The target was dimethyladenosine transferase from Nocardiopsaceae.

Target sequence: MAKHQVSRSVVIDAPAERIFRIVSDPRRHHEFDGSGTVQQARGPGERLGPGSTFGMDMRMGLSYRTANRVVEYEENRLIAWRHVGPHIWRWRLEPLEDGTTRVTETFDYSRGTLFYVLVGYPARNARGIERTLPRLKRLAEEGTPDKDTSEGSE

Starting minibinder sequence: MEEEEKKEQLEIDRSMTDFLKEQFGGSKSKELHSLMDKMEAAVNNEDLATFEKHMIKAVAVAKALLKQQ

Predicted starting complex, target first:
Amino acid sequence: MAKHQVSRSVVIDAPAERIFRIVSDPRRHHEFDGSGTVQQARGPGERLGPGSTFGMDMRMGLSYRTANRVVEYEENRLIAWRHVGPHIWRWRLEPLEDGTTRVTETFDYSRGTLFYVLVGYPARNARGIERTLPRLKRLAEEGTPDKDTSEGSE
Amino acid sequence: MEEEEKKEQLEIDRSMTDFLKEQFGGSKSKELHSLMDKMEAAVNNEDLATFEKHMIKAVAVAKALLKQQ
């Protein structure tokens, strides 16, 4: 943790644009969330762009709501948001030469580091990310066109 | 000479206070609510040392509430 962040990566057999459409759609977050806290998105449900805002109903023992704003954005490559807390959630997608995509989810707690360390969020969020990435992989690969080709060969 | 650094730290402290209130506002813990109010008051008074004392206590209570197994 030299940079006060927690990151994990997975290689997904899907184009970056397919994965980005999933990650940048708040209505779909509950489908792959591994933290067990994401319930449902609030608002019009539009895909996120630069400066977009979105609400999310959350539960971590208690129910609460977040109001989020996109603070970093590169179409099909990078999206990050924050809410009232000083931390940032970041997704980075890197297309690989074989047509797969390396996907990295990051919990960035470089602002307010002591607070997050004391409450134990780095470890908790590492476990959440480790559960999230395999779910996102299955979800993104479910829509892959080769599911028709695999039907006859397996 | 702490003017810029203090201003930035107060912003972070307010953000941390708002974060706890967002997540734990529905808590039945009177102790946590009292500590969050004291954190807010310390930020409003620009009192970094008092904020930190209350924040450490509030985090301990919040951590216990987050314990799942």

All structures and effects on binding described here were computed by a predictive model, and none was measured.

Met16Ile, in helix 1 of the binder, made predicted binding much stronger than that of the starting design. Methionine and isoleucine both lay against target Pro86 and Phe115, but new contacts appeared elsewhere: binder Phe24 reached target Leu62, and binder Glu52 and Met55 reached target Leu114. The shorter, less flexible, β-branched side chain may have let the binder settle more closely onto this nonpolar surface. The variant became the parent, the design on which further substitutions were made.

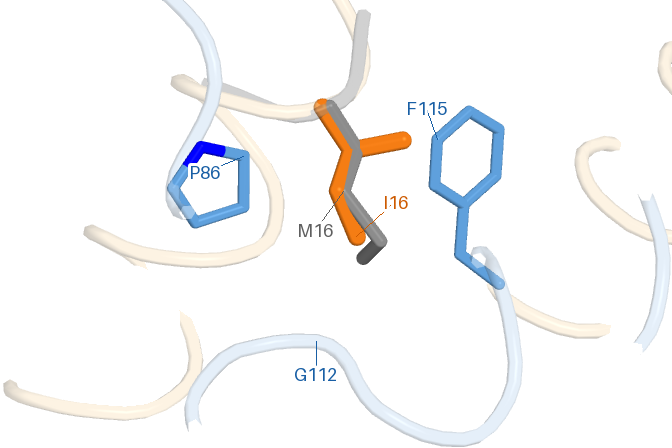
Met16Ile beside target Pro86, Gly112 and Phe115, with the old side chain in gray, the new one in orange and target residues in blue. Only one of the repeated predictions is pictured each time, with dashes for its possible hydrogen bonds; the text counts only contacts that most of the models share.

Ile12Lys, one helical turn away, was strongly disfavored by the calculation. Isoleucine had rested on target Pro86 and Arg111, whereas lysine kept only the arginine contact. Losing nonpolar packing while placing like charges together probably outweighed the contacts gained elsewhere, and Ile12 was retained.

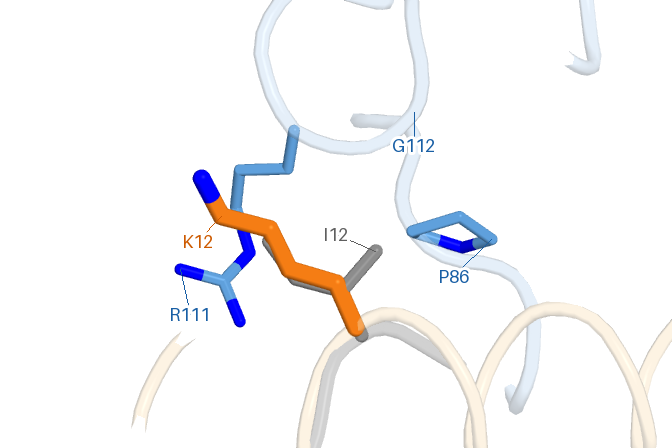
Ile12Lys with target Pro86, Arg111 and Gly112.

Glu22Asp, further along helix 1, gave a much poorer predicted binder than the parent. Glutamate had hydrogen-bonded to target His83 and lain against Arg65, Thr66 and Val84. Aspartate lost the bond and only grazed Arg65 and Val84. Since the two acids have the same charge and differ by a methylene group, the position appeared to depend on reach.

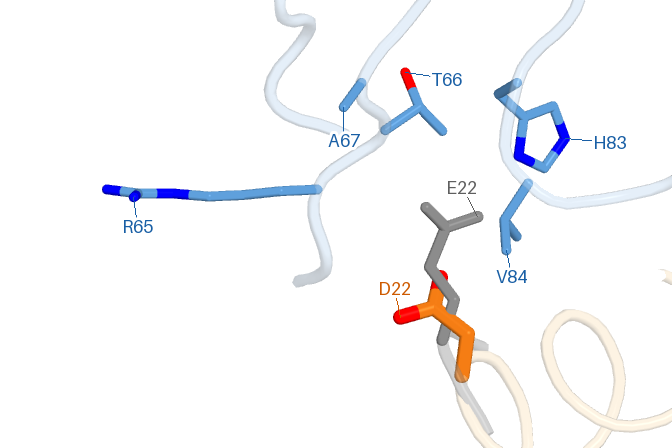
Glu22Asp with target Arg65, Thr66, His83 and Val84.

Gln23His was predicted to destabilize the complex. The binder's glutamine had leaned on target Tyr64 while hydrogen-bonding to Tyr121; histidine kept the packing but bonded to Tyr64 instead. Binder Ser15 also lost its hydrogen bond to the backbone of target Val84. The flexible amide seemed better suited than a rigid ring to spanning the two tyrosines, and it stayed in the parent.

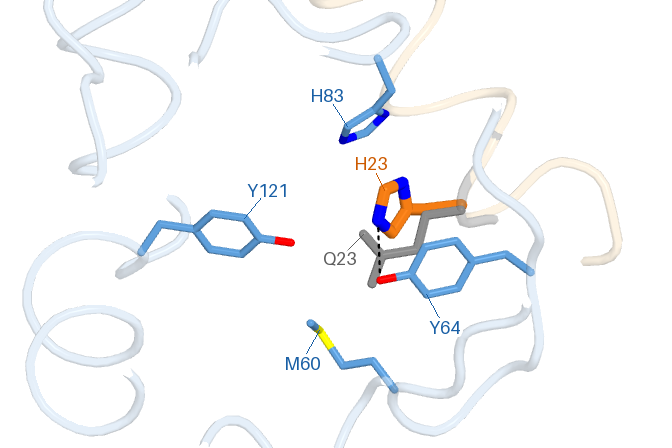
Gln23His among target Met60, Tyr64, His83 and Tyr121.

With Lys63Tyr, in binder helix 3, predicted binding was much weaker. Lysine had donated a hydrogen bond to the backbone of target Leu118, while tyrosine merely brushed Val119. An amine on a long, flexible chain can readily find a backbone carbonyl, and the stiffer phenol presumably could not adopt the same geometry. The substitution was dropped.

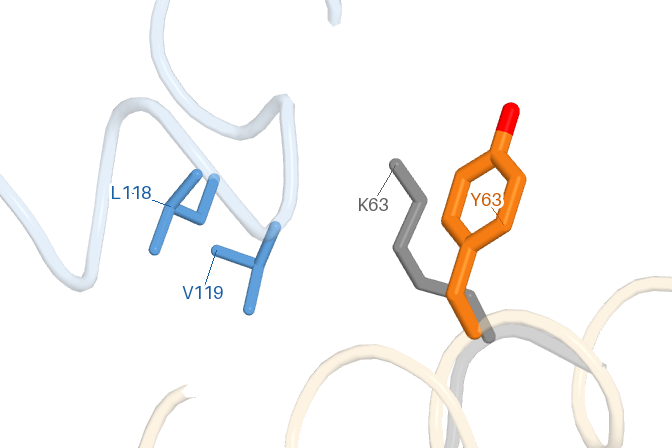
Lys63Tyr next to target Leu118 and Val119.

Ser15Glu, in helix 1, was favored by the calculation. Serine had hydrogen-bonded to the backbone of target Val84 and touched Pro86. Glutamate gave up that bond, lay along target Gly85 and Pro86, and formed salt bridges with Arg82 and Arg111. Binder Glu8 lost its own bridge to Arg111, but an acid able to engage both arginines apparently more than made up for it. This variant, carrying Glu15 and Ile16, became the parent.

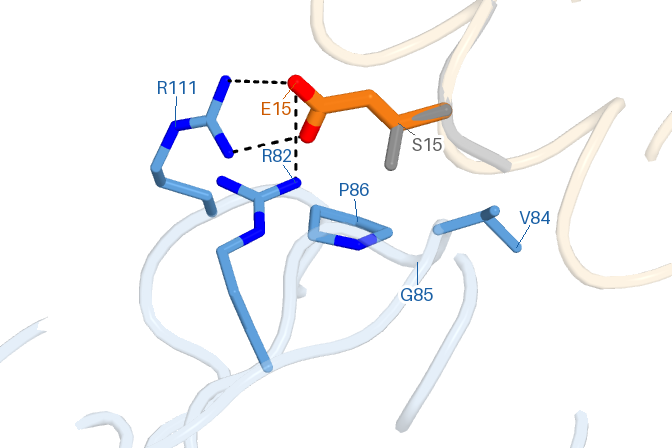
Ser15Glu with target Arg82, Val84, Gly85, Pro86 and Arg111.

Gln23Ser produced a poorer predicted binder than the new parent. Serine made only glancing contact with target Leu62 and Tyr64, and the hydrogen bond to Tyr121 disappeared. Histidine had lost the same bond, which suggested that polarity alone was insufficient here and that the side chain had to deliver its polar group to Tyr121.

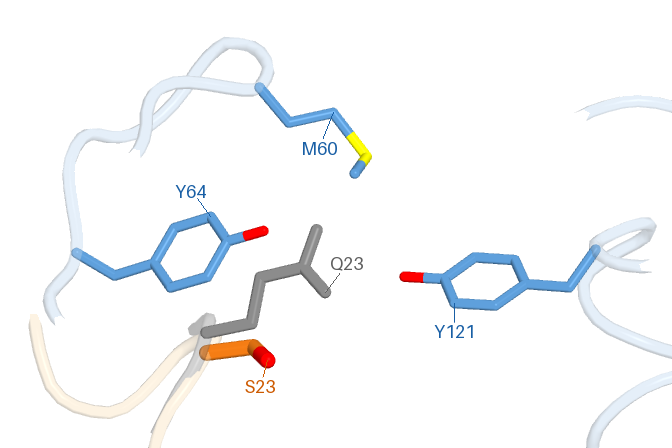
Gln23Ser with target Met60, Tyr64 and Tyr121.

Ile16Gln was predicted to destabilize the complex greatly. Glutamine still met target Pro86 and Phe115, although binder Met55 lost touch with target Leu118. Methionine, isoleucine and glutamine all had the same partners at position 16, so those contacts alone did not explain their ranking. A likely cost for glutamine was the removal of water from an amide set against rings that offered no good hydrogen bond in return.

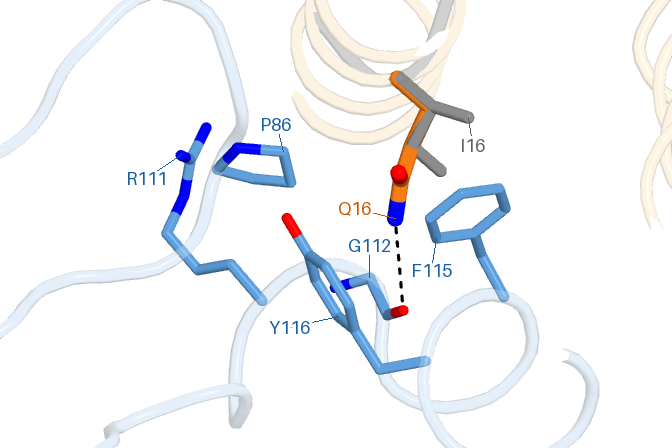
Ile16Gln with target Pro86, Arg111, Phe115 and Tyr116.

Ser27Ile, in a binder loop, left predicted binding essentially unchanged. Both side chains only skimmed target Leu62, and contacts elsewhere were both gained and lost. The added nonpolar bulk seemed to find little to cover at this edge of the site, and the parent kept its serine.

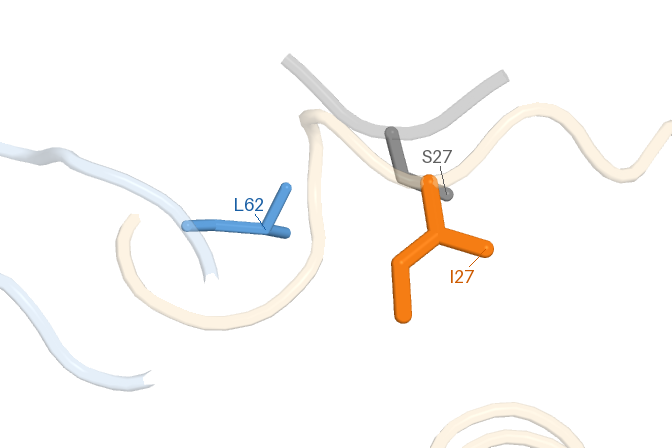
Ser27Ile near target Leu62.

Gln69Asn, at the binder's C-terminus, was neutral in the calculation and was not carried forward. The shorter amide touched target Gly61 as the longer one had. In contrast to position 22, removing a methylene group here cost no contact.

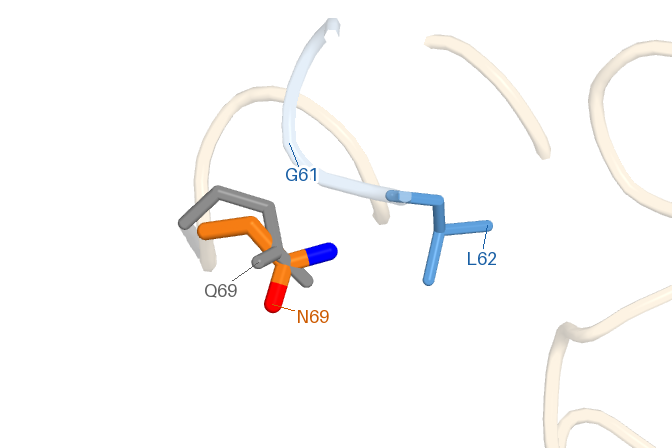
Gln69Asn near target Gly61 and Leu62.

Lys63Arg gave about as good a predicted binder as the parent. Arginine preserved the hydrogen bond to the backbone of target Leu118, and it also bonded to the backbone of Val119 and packed against that residue. These additions brought no evident benefit, so lysine remained. Taken with the tyrosine variant, the result suggested that either long, positively charged donor could serve.

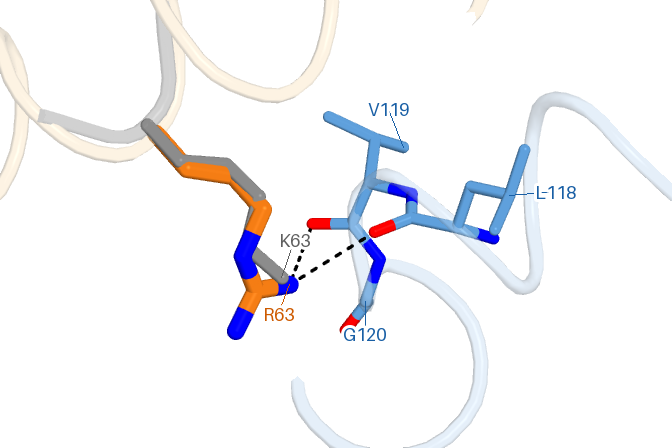
Lys63Arg with target Leu118, Val119 and Gly120.

Ser27Met was neither favored nor disfavored by the calculation. Methionine made fuller contact with target Leu62 than serine had, and binder Glu8 regained its salt bridge to target Arg111. However, binder Glu22, Leu66 and Gln69 lost contact with target Arg65, Met60 and Gly61, respectively. The changes may have cancelled out or simply mattered little, and Ser27 was again kept.

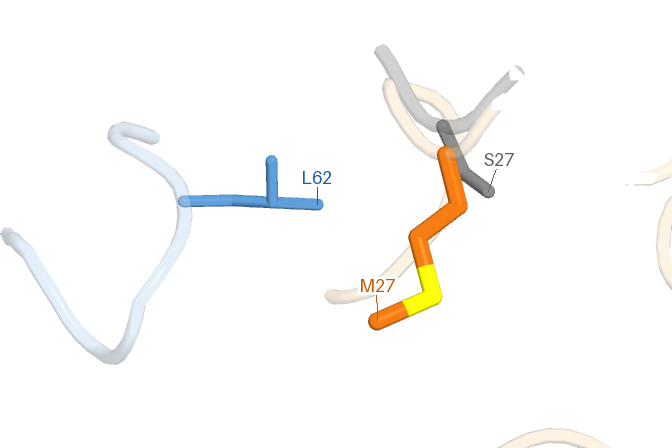
Ser27Met near target Leu62.

Asp18Glu, in helix 1, made no appreciable difference to predicted binding. Either acid lay against target Val84, and the longer one found no new partner, so the parent was unchanged.

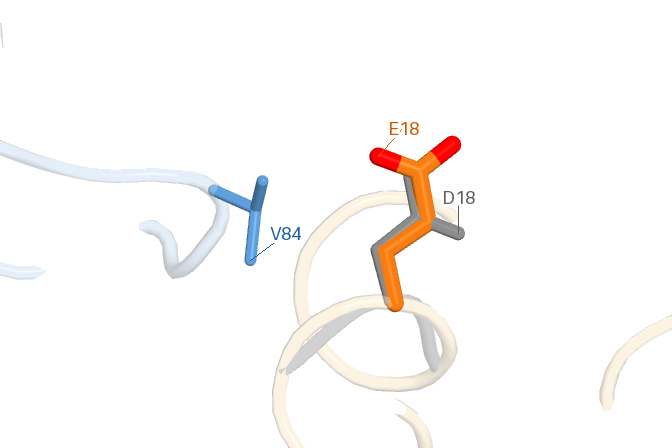
Asp18Glu beside target Val84.

After Gln69Ser, the predicted stability of the complex was about the same. Serine had no persistent contact with the target, whereas glutamine had touched Gly61. That terminal contact therefore appeared dispensable, although the variant offered no advantage and was not adopted.

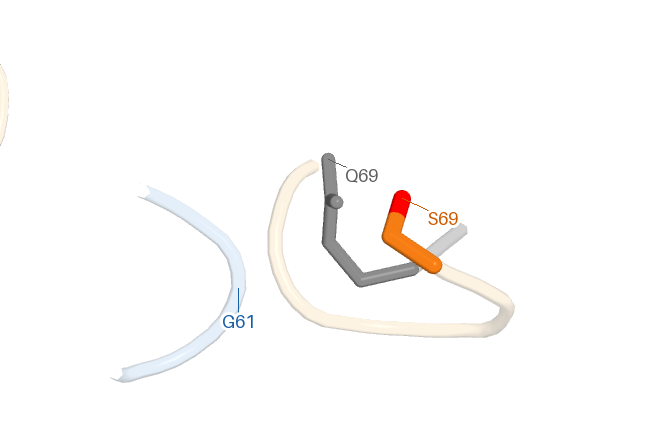
Gln69Ser near target Gly61.

Glu15Ile weakened predicted binding sharply. The salt bridges to target Arg82 and Arg111 vanished, and isoleucine made only marginal contact with Val84, Gly85 and Pro86. Nearby, binder Asp18 parted from target Val84, and binder Phe19 from target His83 and Gly85. Serine and glutamate had each offered a polar link to this part of the target, and without one the helix seemed to sit less snugly. Glu15 was retained.

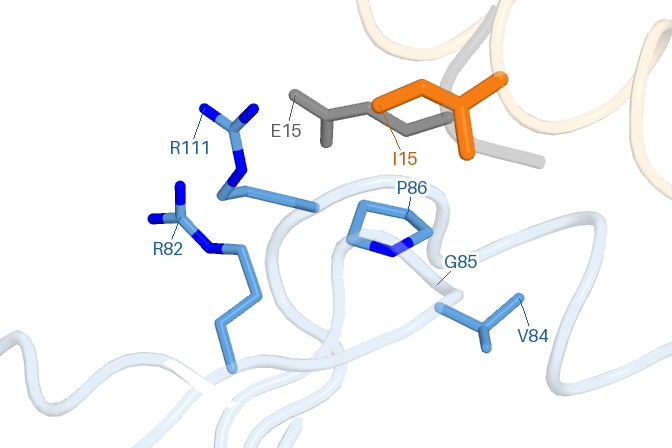
Glu15Ile with target Arg82, Val84, Gly85, Pro86 and Arg111.

Val59Ala, in helix 3, was predicted to stabilize the complex. Valine had contacted target Phe115, Leu118 and Val119, of which alanine kept only Leu118. Other binder residues gained partners, however: Ile56 met target Leu118, Ala62 met Val119 and Phe19 met Tyr116, while binder Glu22, Glu52 and Met55 lost some packing. The smaller side chain may have allowed helix 3 to fit more evenly against the target helix. The substitution was kept.

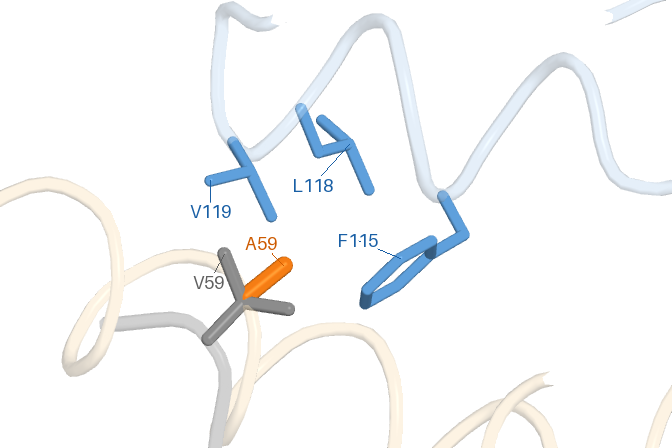
Val59Ala with target Phe115, Leu118 and Val119.

The best design of the series combined Ser15Glu, Met16Ile and Val59Ala. It was a much better predicted binder than the starting design, and its interface was modelled with confidence.

Final minibinder sequence: MEEEEKKEQLEIDREITDFLKEQFGGSKSKELHSLMDKMEAAVNNEDLATFEKHMIKAAAVAKALLKQQ

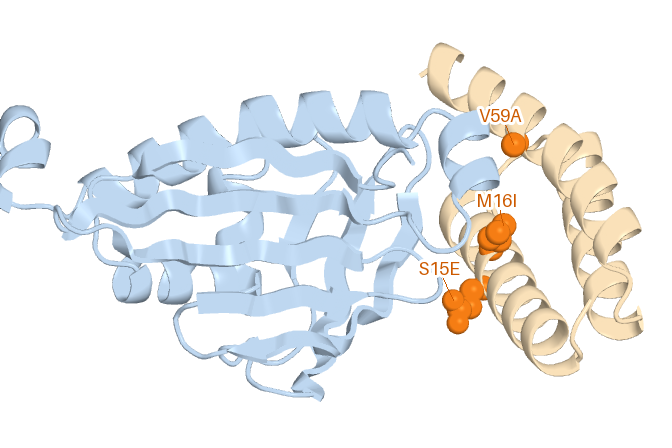
The whole final complex, with the target in pale blue, the binder in pale orange and the side chains from Ser15Glu, Met16Ile and Val59Ala as orange spheres.

The predictions favored a binder whose helix 1 covered target Pro86 and Phe115 with nonpolar side chains, including isoleucine at positions 12 and 16. Binder Phe19 and Leu20 shared in this packing but were never varied. Around them, the preferred polar residues were those that reached specific target partners: glutamate at 15 for Arg82 and Arg111, glutamate at 22 for His83, and glutamine at 23 for Tyr121. On binder helix 3, where the untested Met55 and Leu66 also lay against the target, the calculation preferred a small residue at 59 and lysine or arginine at 63, facing target Leu118 and Val119. Binder positions 18, 27 and 69 tolerated the substitutions tried. The predictions argued against a positive charge at 12, a nonpolar branched residue at 15, a polar amide at 16, a shorter acid at 22, serine or histidine at 23, and tyrosine at 63.